The target was a conjugal transfer repressor from Enterobacteriaceae, a protein rich in arginine and lysine. The site was made up of several helices and their neighboring loops, where basic side chains lay alongside polar and hydrophobic ones. The starting design was an acidic, helical minibinder of 93 residues. All structures and binding effects described here were computed, not measured.

Target sequence: METTTPVTHHASKATTRKNRAQRLLIKELFPALFQGNHPLPMKNGIKDDMLTQIVRRGLDISEEKLQQSLRACCCSQVYQMRIINGRARYDIDGKPVEEISKEDKKHARRRVNKYRKEYGLKPLKSALRGRRHTPSHSKEATAAVSERGLVK

Starting binder sequence: SSDDDDDEPEEQVYMFFDEAFQYLLGDIDEDDFQKAVAIIEGGKNVSLSGLFSELKDLYRRLKSEGKSDEEINEAFAAYLAEYAPEIIALLKQ

Backbone model:
């Protein structure tokens, strides 16, 4: 007899524990980047900075393990909300070094809205409109568009 | 499960702060906010309504001072960092 198991609308408990362990591995190595068990918005190129420190400090983590662990950090809804709500990206010393781009915030909203749909929640209203209202200070936004190498 | 799961309560606290902030911004309606809070509370005998009242007061105060949404989020993060141990302890009971 086949039971109808309602597959969970979110990751399995085993996946959740694996992701947590991977985040805590990064926290152990780079604690200044973390608030609680999730990193602050991380600067572009954070992986290369971490690899440099891993070699310099003689740390026992492979590049592949680091990459997997960083993906676990970035996939968390806590992290994506920090991107949406925050102002800055931080280096491994916990110092703000970059502004979070509007494009990165837009991507984070899409990911959060996909998660919200899985939980039966409506999308964030700003994502439906594409944009809330424009602050009046932003001639710099035009220059940032011409510098499209920052995120990719 | 076999673990003491201090991560679950801490995660719930950060998720609650994010949901509350988005609700105060007007990006989440009341119905969805209550659903998200219920998910975060997970059927435990814990109410986050008092914490929400404090966050609402903080939001309104900083808004009246002319702070940006990002500056208010930074203040929420600072509030969380200061009070998270007390809140996490309540959620573990």
């Amino acid at each position: 007899m086949e039971t109808t198991t309602p597959v969970t609308h979110h990751a399995s408990k085993a996946t959740t524990r694996k992701n947590r362990a991977q985040r805590l591995l990064i926290k152990e190595l780079f604690p200044a980047l973390f608030q609680g068990n999730h990193p602050l918005p991380m600067k572009n190129g954070i992986k290369d900075d971490m690899l440099t420190q891993i070699v310099r400090r003689g740390l026992d983590i492979s590049e592949e393990k680091l990459q997997q662990s960083l993906r676990a950090c970035c996939c968390s809804q806590v992290y994506q909300m920090r991107i949406i709500n925050g102002r800055a990206r931080y280096d491994i010393d916990g110092k703000p070094v970059e502004e979070i781009s509007k494009e990165d915030k837009k991507h984070a909203r899409r990911r959060v809205n996909k998660y919200r749909k899985e939980y039966g929640l409506k999308p964030l209203k700003s994502a439906l409109r594409g944009r809330r209202h424009t602050p009046s200070h932003s001639k710099e936004a035009t220059a940032a568009v011409s510098e499209r190498g920052l995120v990719k | 499960s076999s673990d003491d799961d201090d991560d679950e309560p801490e995660e719930q606290v950060y998720m609650f702060f994010d949901e509350a902030f988005q609700y105060l911004l007007g990006d989440i309606d009341e119905d969805d906010f209550q659903k998200a809070v219920a998910i975060i509370e997970g059927g435990k005998n814990v109410s986050l309504s008092g914490l929400f009242s404090e966050l609402k007061d903080l939001y309104r105060r900083l808004k009246s001072e002319g702070k940006s949404d990002e500056e208010i989020n930074e203040a929420f993060a600072a509030y969380l960092a200061e009070y998270a141990p007390e809140i996490i302890a309540l959620l573990k009971q």

## Trial 1: Ala84 to Arg

Ala84, in the binder's fourth helix, had no steady contact with the target. Judged against the starting design, its mutation to Arg conferred greatly diminished predicted binding. The variant could not be placed on the target with confidence, so no new contacts could be assigned. A long, positive side chain may have been poorly accommodated near the target's Arg82. The starting design remained the current lead.

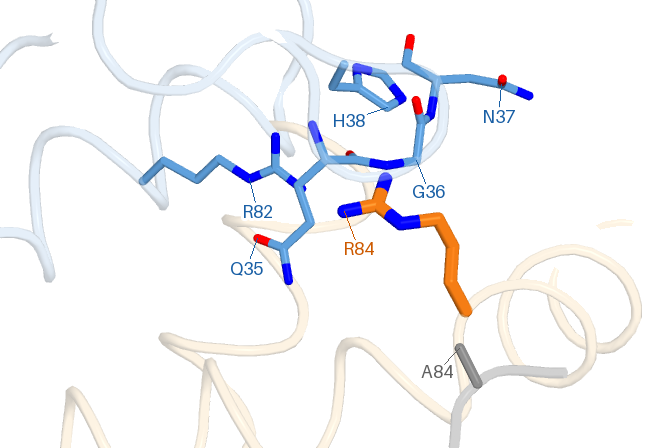
Ala84 to Arg, overlaid on the earlier pose near target Gln35, His38 and Arg82, with the old side chain gray, the new one orange and target residues blue. In every panel, a dashed line is a polar contact in that particular model; only those that persist from model to model count as bonds in the text.

## Trial 2: Glu10 to Lys

Glu10, in the binder's first helix, lay against the target's Gly36 and Asn37 and hydrogen-bonded to the latter. Once Lys was in the sequence, predicted affinity was lower. The lysine found no stable partner, and binder Asp7 lost its salt bridge to target Arg23. Reversing the charge probably both removed a hydrogen-bond acceptor and weakened the attraction to this basic surface. Glu10 was retained.

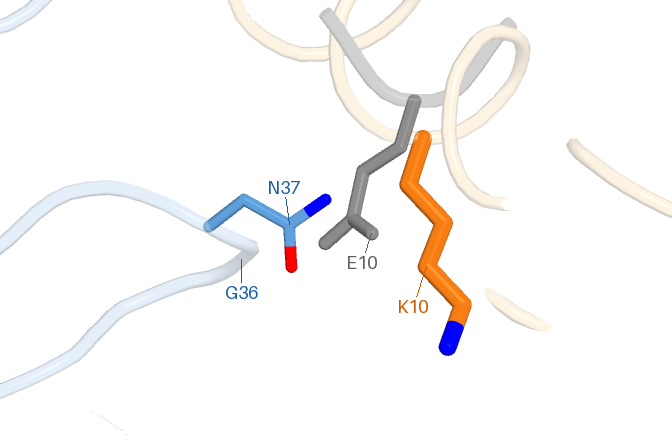
Glu10 to Lys, beside target Gly36 and Asn37.

## Trial 3: Gln22 to Tyr

Further along the first helix, binder Gln22 rested on target Met81 and formed a hydrogen bond with target Asn85. Its mutation to Tyr was predicted to be strongly unfavorable. No reliable binding arrangement emerged. A rigid ring may have been too bulky here, and unable to reproduce the hydrogen bond of the flexible amide. The mutation was dropped.

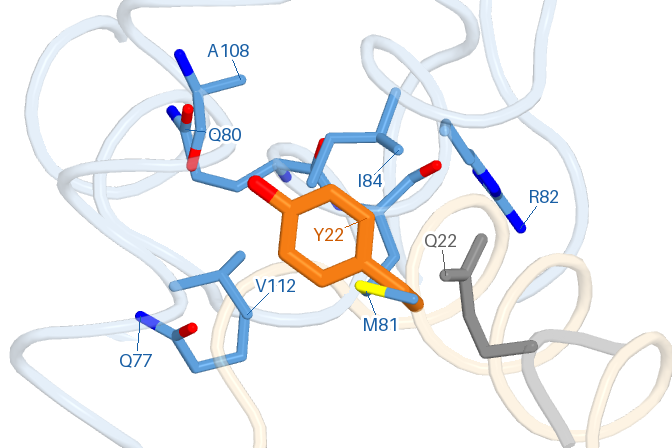
Gln22 to Tyr, overlaid on the earlier pose near target Met81, Ile84 and Val112.

## Trial 4: Met15 to Phe

Met15, also in the binder's first helix, only grazed the target's Val78 and Tyr115. Relative to the current lead, Phe conferred much improved binding in the prediction. The ring made only light contact with target Tyr115 and Leu121. The binder shifted, and its Glu10 and Tyr14 lost their contacts with target Gly36. These contacts did not explain so large a gain, although a stiffer, broader side chain may have seated the helix better against the hydrophobic surface. The Phe15 variant became the current lead.

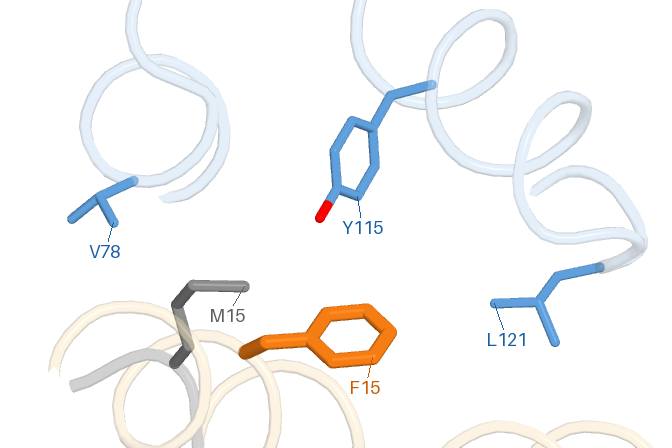
Met15 to Phe, with target Val78, Tyr115 and Leu121.

## Trial 5: Ala77 to Glu

In the current lead, Ala77 of the fourth helix just brushed target Gln35. With Glu in its place, affinity was expected to be higher. The binder moved, and Glu77 hydrogen-bonded to Gln35 through both backbone and side chain while forming a salt bridge with target Arg82. The carboxylate probably helped by reaching polar partners that a methyl group could not engage. Glu77 was carried forward with Phe15.

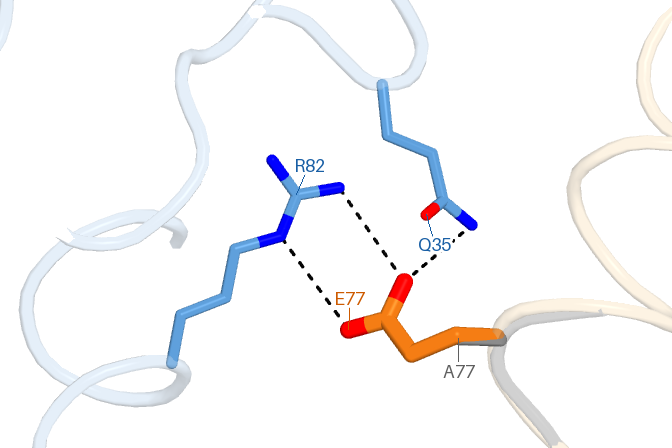
Ala77 to Glu, with the old binder overlaid on the new pose beside target Gln35 and Arg82.

## Trial 6: Phe15 to Met

Binder Phe15, now in faint contact with target Leu121, was returned to Met. The predicted effect on binding was strongly unfavorable. The methionine skimmed target Tyr115, and in the altered pose binder Tyr14 again lay against target Gly36. The preference for Phe therefore held with Glu77 present. Because neither side chain made much direct contact, the ring may have acted through the positioning of the whole helix. Phe15 stayed.

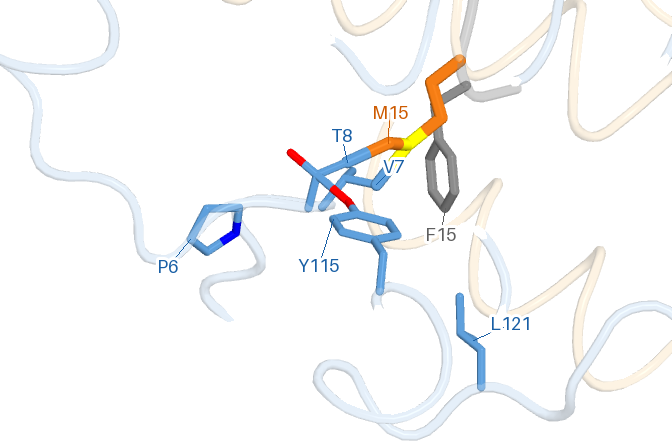
Phe15 to Met, with target Tyr115 and Leu121.

## Trial 7: Ile39 to Leu

Ile39, in the binder's second helix, made marginal contact with target Tyr119. Compared with the current lead, the Leu variant showed improved computed binding. Leu39 settled against target Leu121, and as the pose adjusted, binder Ile28 came to rest on target Leu124. The two isomers are similarly hydrophobic, so shape was the likely cause: leucine branches further from the backbone and also suits a helix better. Leu39 joined the current lead.

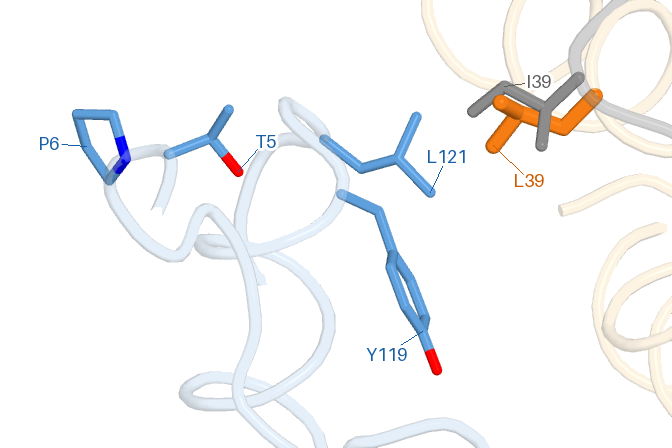
Ile39 to Leu, with target Tyr119 and Leu121.

## Trial 8: Phe21 to Tyr

Phe21 of the binder's first helix lay against target Asn85. Once Tyr replaced it, predicted affinity was essentially unchanged. The new ring also lay against Asn85, while a shift in pose let binder Glu10 hydrogen-bond to the backbone of target Asn37. The added hydroxyl gained no evident partner, suggesting that the shared ring supplied the contact. Phe21 was kept.

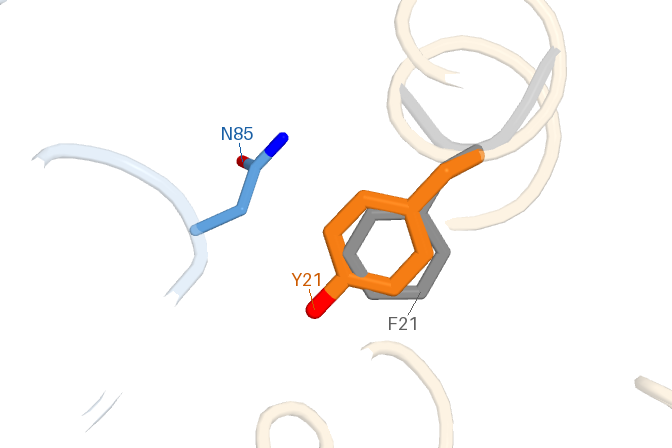
Phe21 to Tyr, with the old binder overlaid on the new pose beside target Asn85.

## Trial 9: Ala81 to Thr

Ala81, in the binder's fourth helix, had no persistent partner on the target. Mutation to Thr had no appreciable effect on modelled binding. The threonine lightly touched target Gln35, and binder Gln12 and Leu39 picked up contacts with target Thr5 and Pro6, respectively. These additions were apparently too peripheral to matter, and the mutation was not adopted.

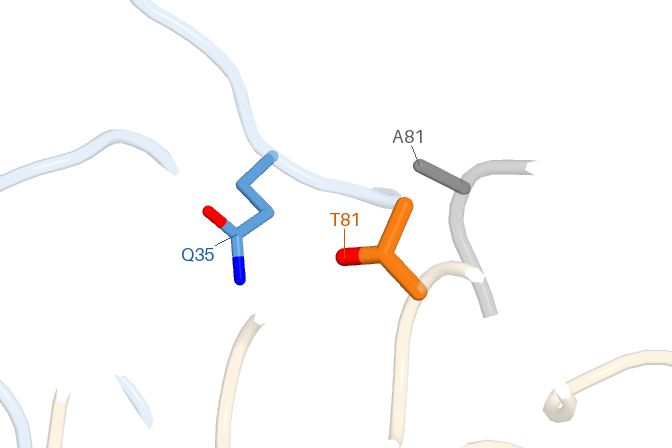
Ala81 to Thr, beside target Gln35.

## Trial 10: Glu70 to Ser

Glu70, in the same binder helix, leaned on target Arg87. Judged against the current lead, Ser conferred no clear change in predicted binding. The shorter side chain preserved the contact with Arg87, which suggested that this position needed neither length nor negative charge. The current lead kept Glu70.

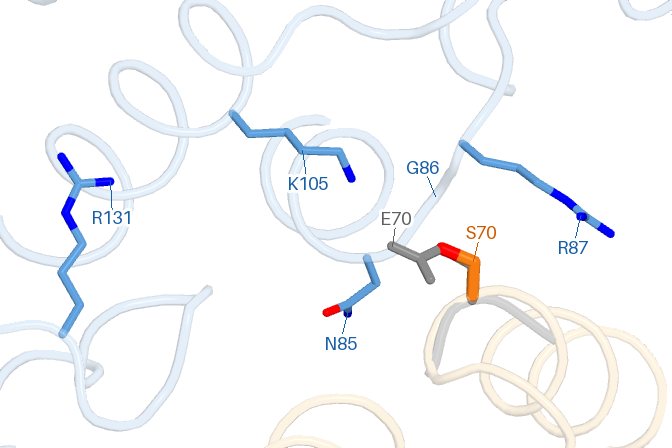
Glu70 to Ser, near target Asn85, Arg87 and Lys105.

## Trial 11: Asp32 to Ser

Asp32, in the binder's second helix, formed a salt bridge with target Arg116, lay against Leu121 and Lys122, and hydrogen-bonded to the Lys122 backbone. With Ser there, affinity was expected to be about the same. The serine kept only glancing contact with those residues, while the binder shifted and its Tyr14 gained a hydrogen bond to the backbone of target Asn37. That bond may have offset the losses, or the exposed salt bridge may have been worth little against competing water. Asp32 remained.

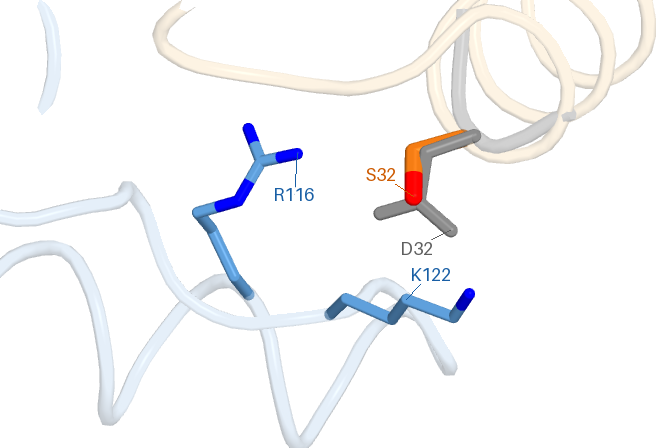
Asp32 to Ser, with the old binder overlaid on the new pose beside target Arg116 and Lys122.

## Trial 12: Asp18 to Phe

Asp18, in the binder's first helix, sat against target Met81. Its mutation to Phe was favorable in the prediction. The ring reached across target Met81, Ile84, Asn85, Val112 and Leu124. In the new pose, binder Glu10 gained contact with target Gly36 and a hydrogen bond to the Asn37 backbone, binder Glu11 met target Val78, and binder Gln22 left Met81. Replacing a charge, which is costly to bury, with a broad nonpolar face probably suited this largely hydrophobic patch. Phe18 entered the current lead.

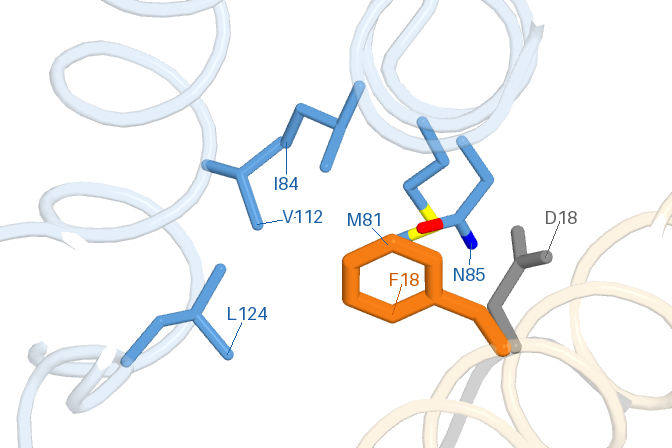
Asp18 to Phe, among target Met81, Ile84, Asn85, Val112 and Leu124.

## Trial 13: Ser68 to Asn

Ser68, in a binder loop, made no lasting contact with the target. Against the current lead, Asn conferred virtually no change in computed binding. It too stayed clear of the target, as might be expected for a polar exchange outside the interface. Ser68 was left in place.

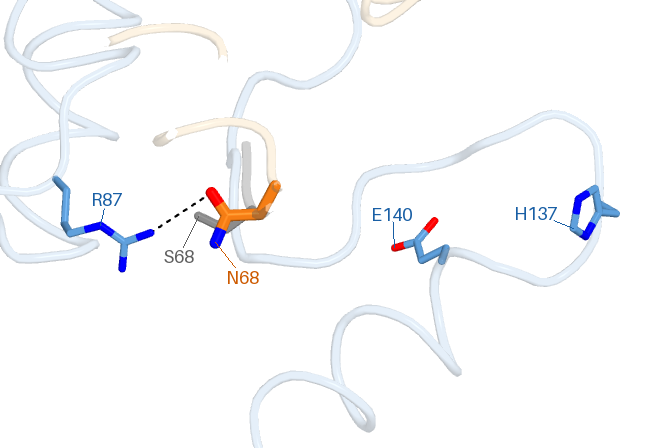
Ser68 to Asn, with target Arg87, His137 and Glu140.

## Trial 14: Phe18 to Leu

Binder Phe18 covered the target patch formed by Met81, Ile84, Asn85, Val112 and Leu124. Once Leu took its place, predicted affinity was far lower. The leucine lay against only target Val78 and Met81. As the binder shifted, its Asp7 lost its interactions with target Arg23 and Asn37, although its Glu10 gained a salt bridge to target Arg20, and both Glu10 and Tyr14 made new hydrogen bonds to Asn37. Hydrophobicity alone seemed insufficient: like aspartate, leucine probably lacked the reach and breadth to span the patch. Phe18 was retained.

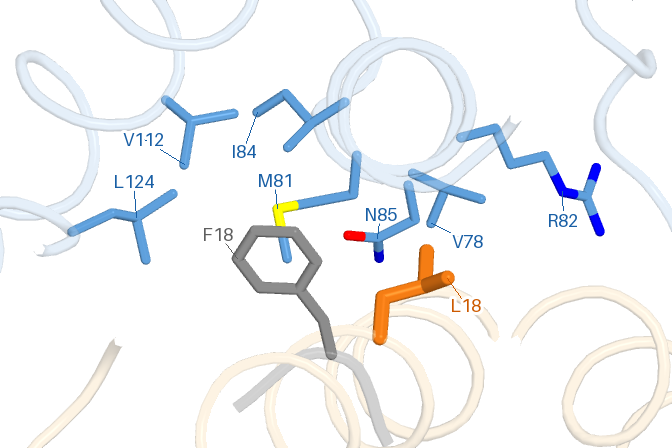
Phe18 to Leu, near target Val78, Met81, Ile84, Val112 and Leu124.

## Trial 15: Asp57 to Ala

Asp57, in the binder's third helix, had no regular contact with the target. Mutation to Ala was predicted to have essentially no effect. The alanine made no contact either, and the lost charge was presumably too distant to matter. The mutation was not carried forward.

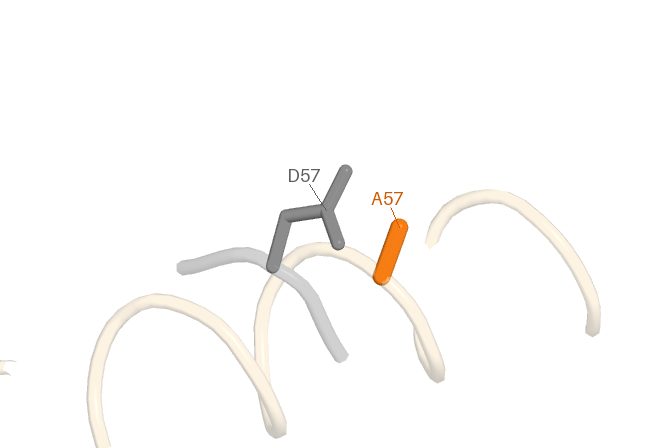
Asp57 to Ala, with no target residue close enough to be drawn.

## The final design

The best design overall combined Met15 to Phe, Asp18 to Phe, Ile39 to Leu and Ala77 to Glu. It was predicted to bind far better than the starting design, and its interface was modelled with confidence.

Final binder sequence: SSDDDDDEPEEQVYFFFFEAFQYLLGDIDEDDFQKAVALIEGGKNVSLSGLFSELKDLYRRLKSEGKSDEEINEAFEAYLAEYAPEIIALLKQ

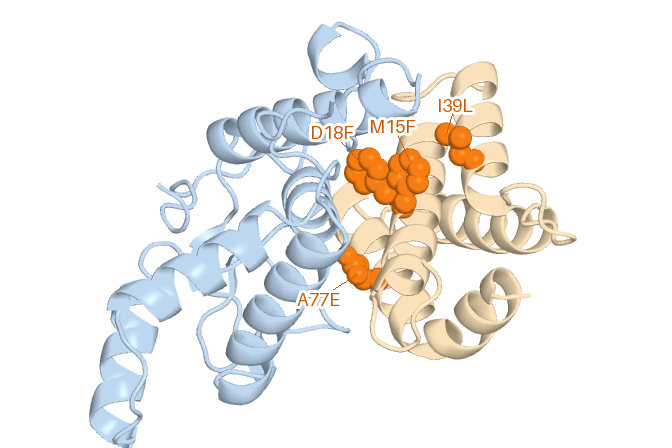
The final complex, with the target pale blue, the binder pale orange and the side chains that differ from the start as orange spheres.

## What the target wanted from a binder

The predictions favored an aromatic center on the binder's first helix. Phe18 spanned the target surface from Met81 to Leu124, and Phe15 lay on target Met81 and Tyr115 in the final complex. Beside them, Gln22 hydrogen-bonded to target Asn85. In the second helix, Leu was preferred to Ile at position 39, next to target Tyr119 and Leu121.

Around this center, the predictions favored well-placed acids: binder Glu10 at target Asn37, and binder Glu77 at target Gln35 and Arg82. Binder Asp7, Glu11, Glu19, Asp29 and Glu74 also formed salt bridges, but were not tested. Not every acid was needed, since Ser was tolerated at binder position 32 or 70, and the mutations tried at 21, 57, 68 and 81 were likewise neutral.

The binder residues to avoid, according to the predictions, were Lys at 10, Arg at 84, Tyr at 22, Met at 15, and Asp or Leu at 18.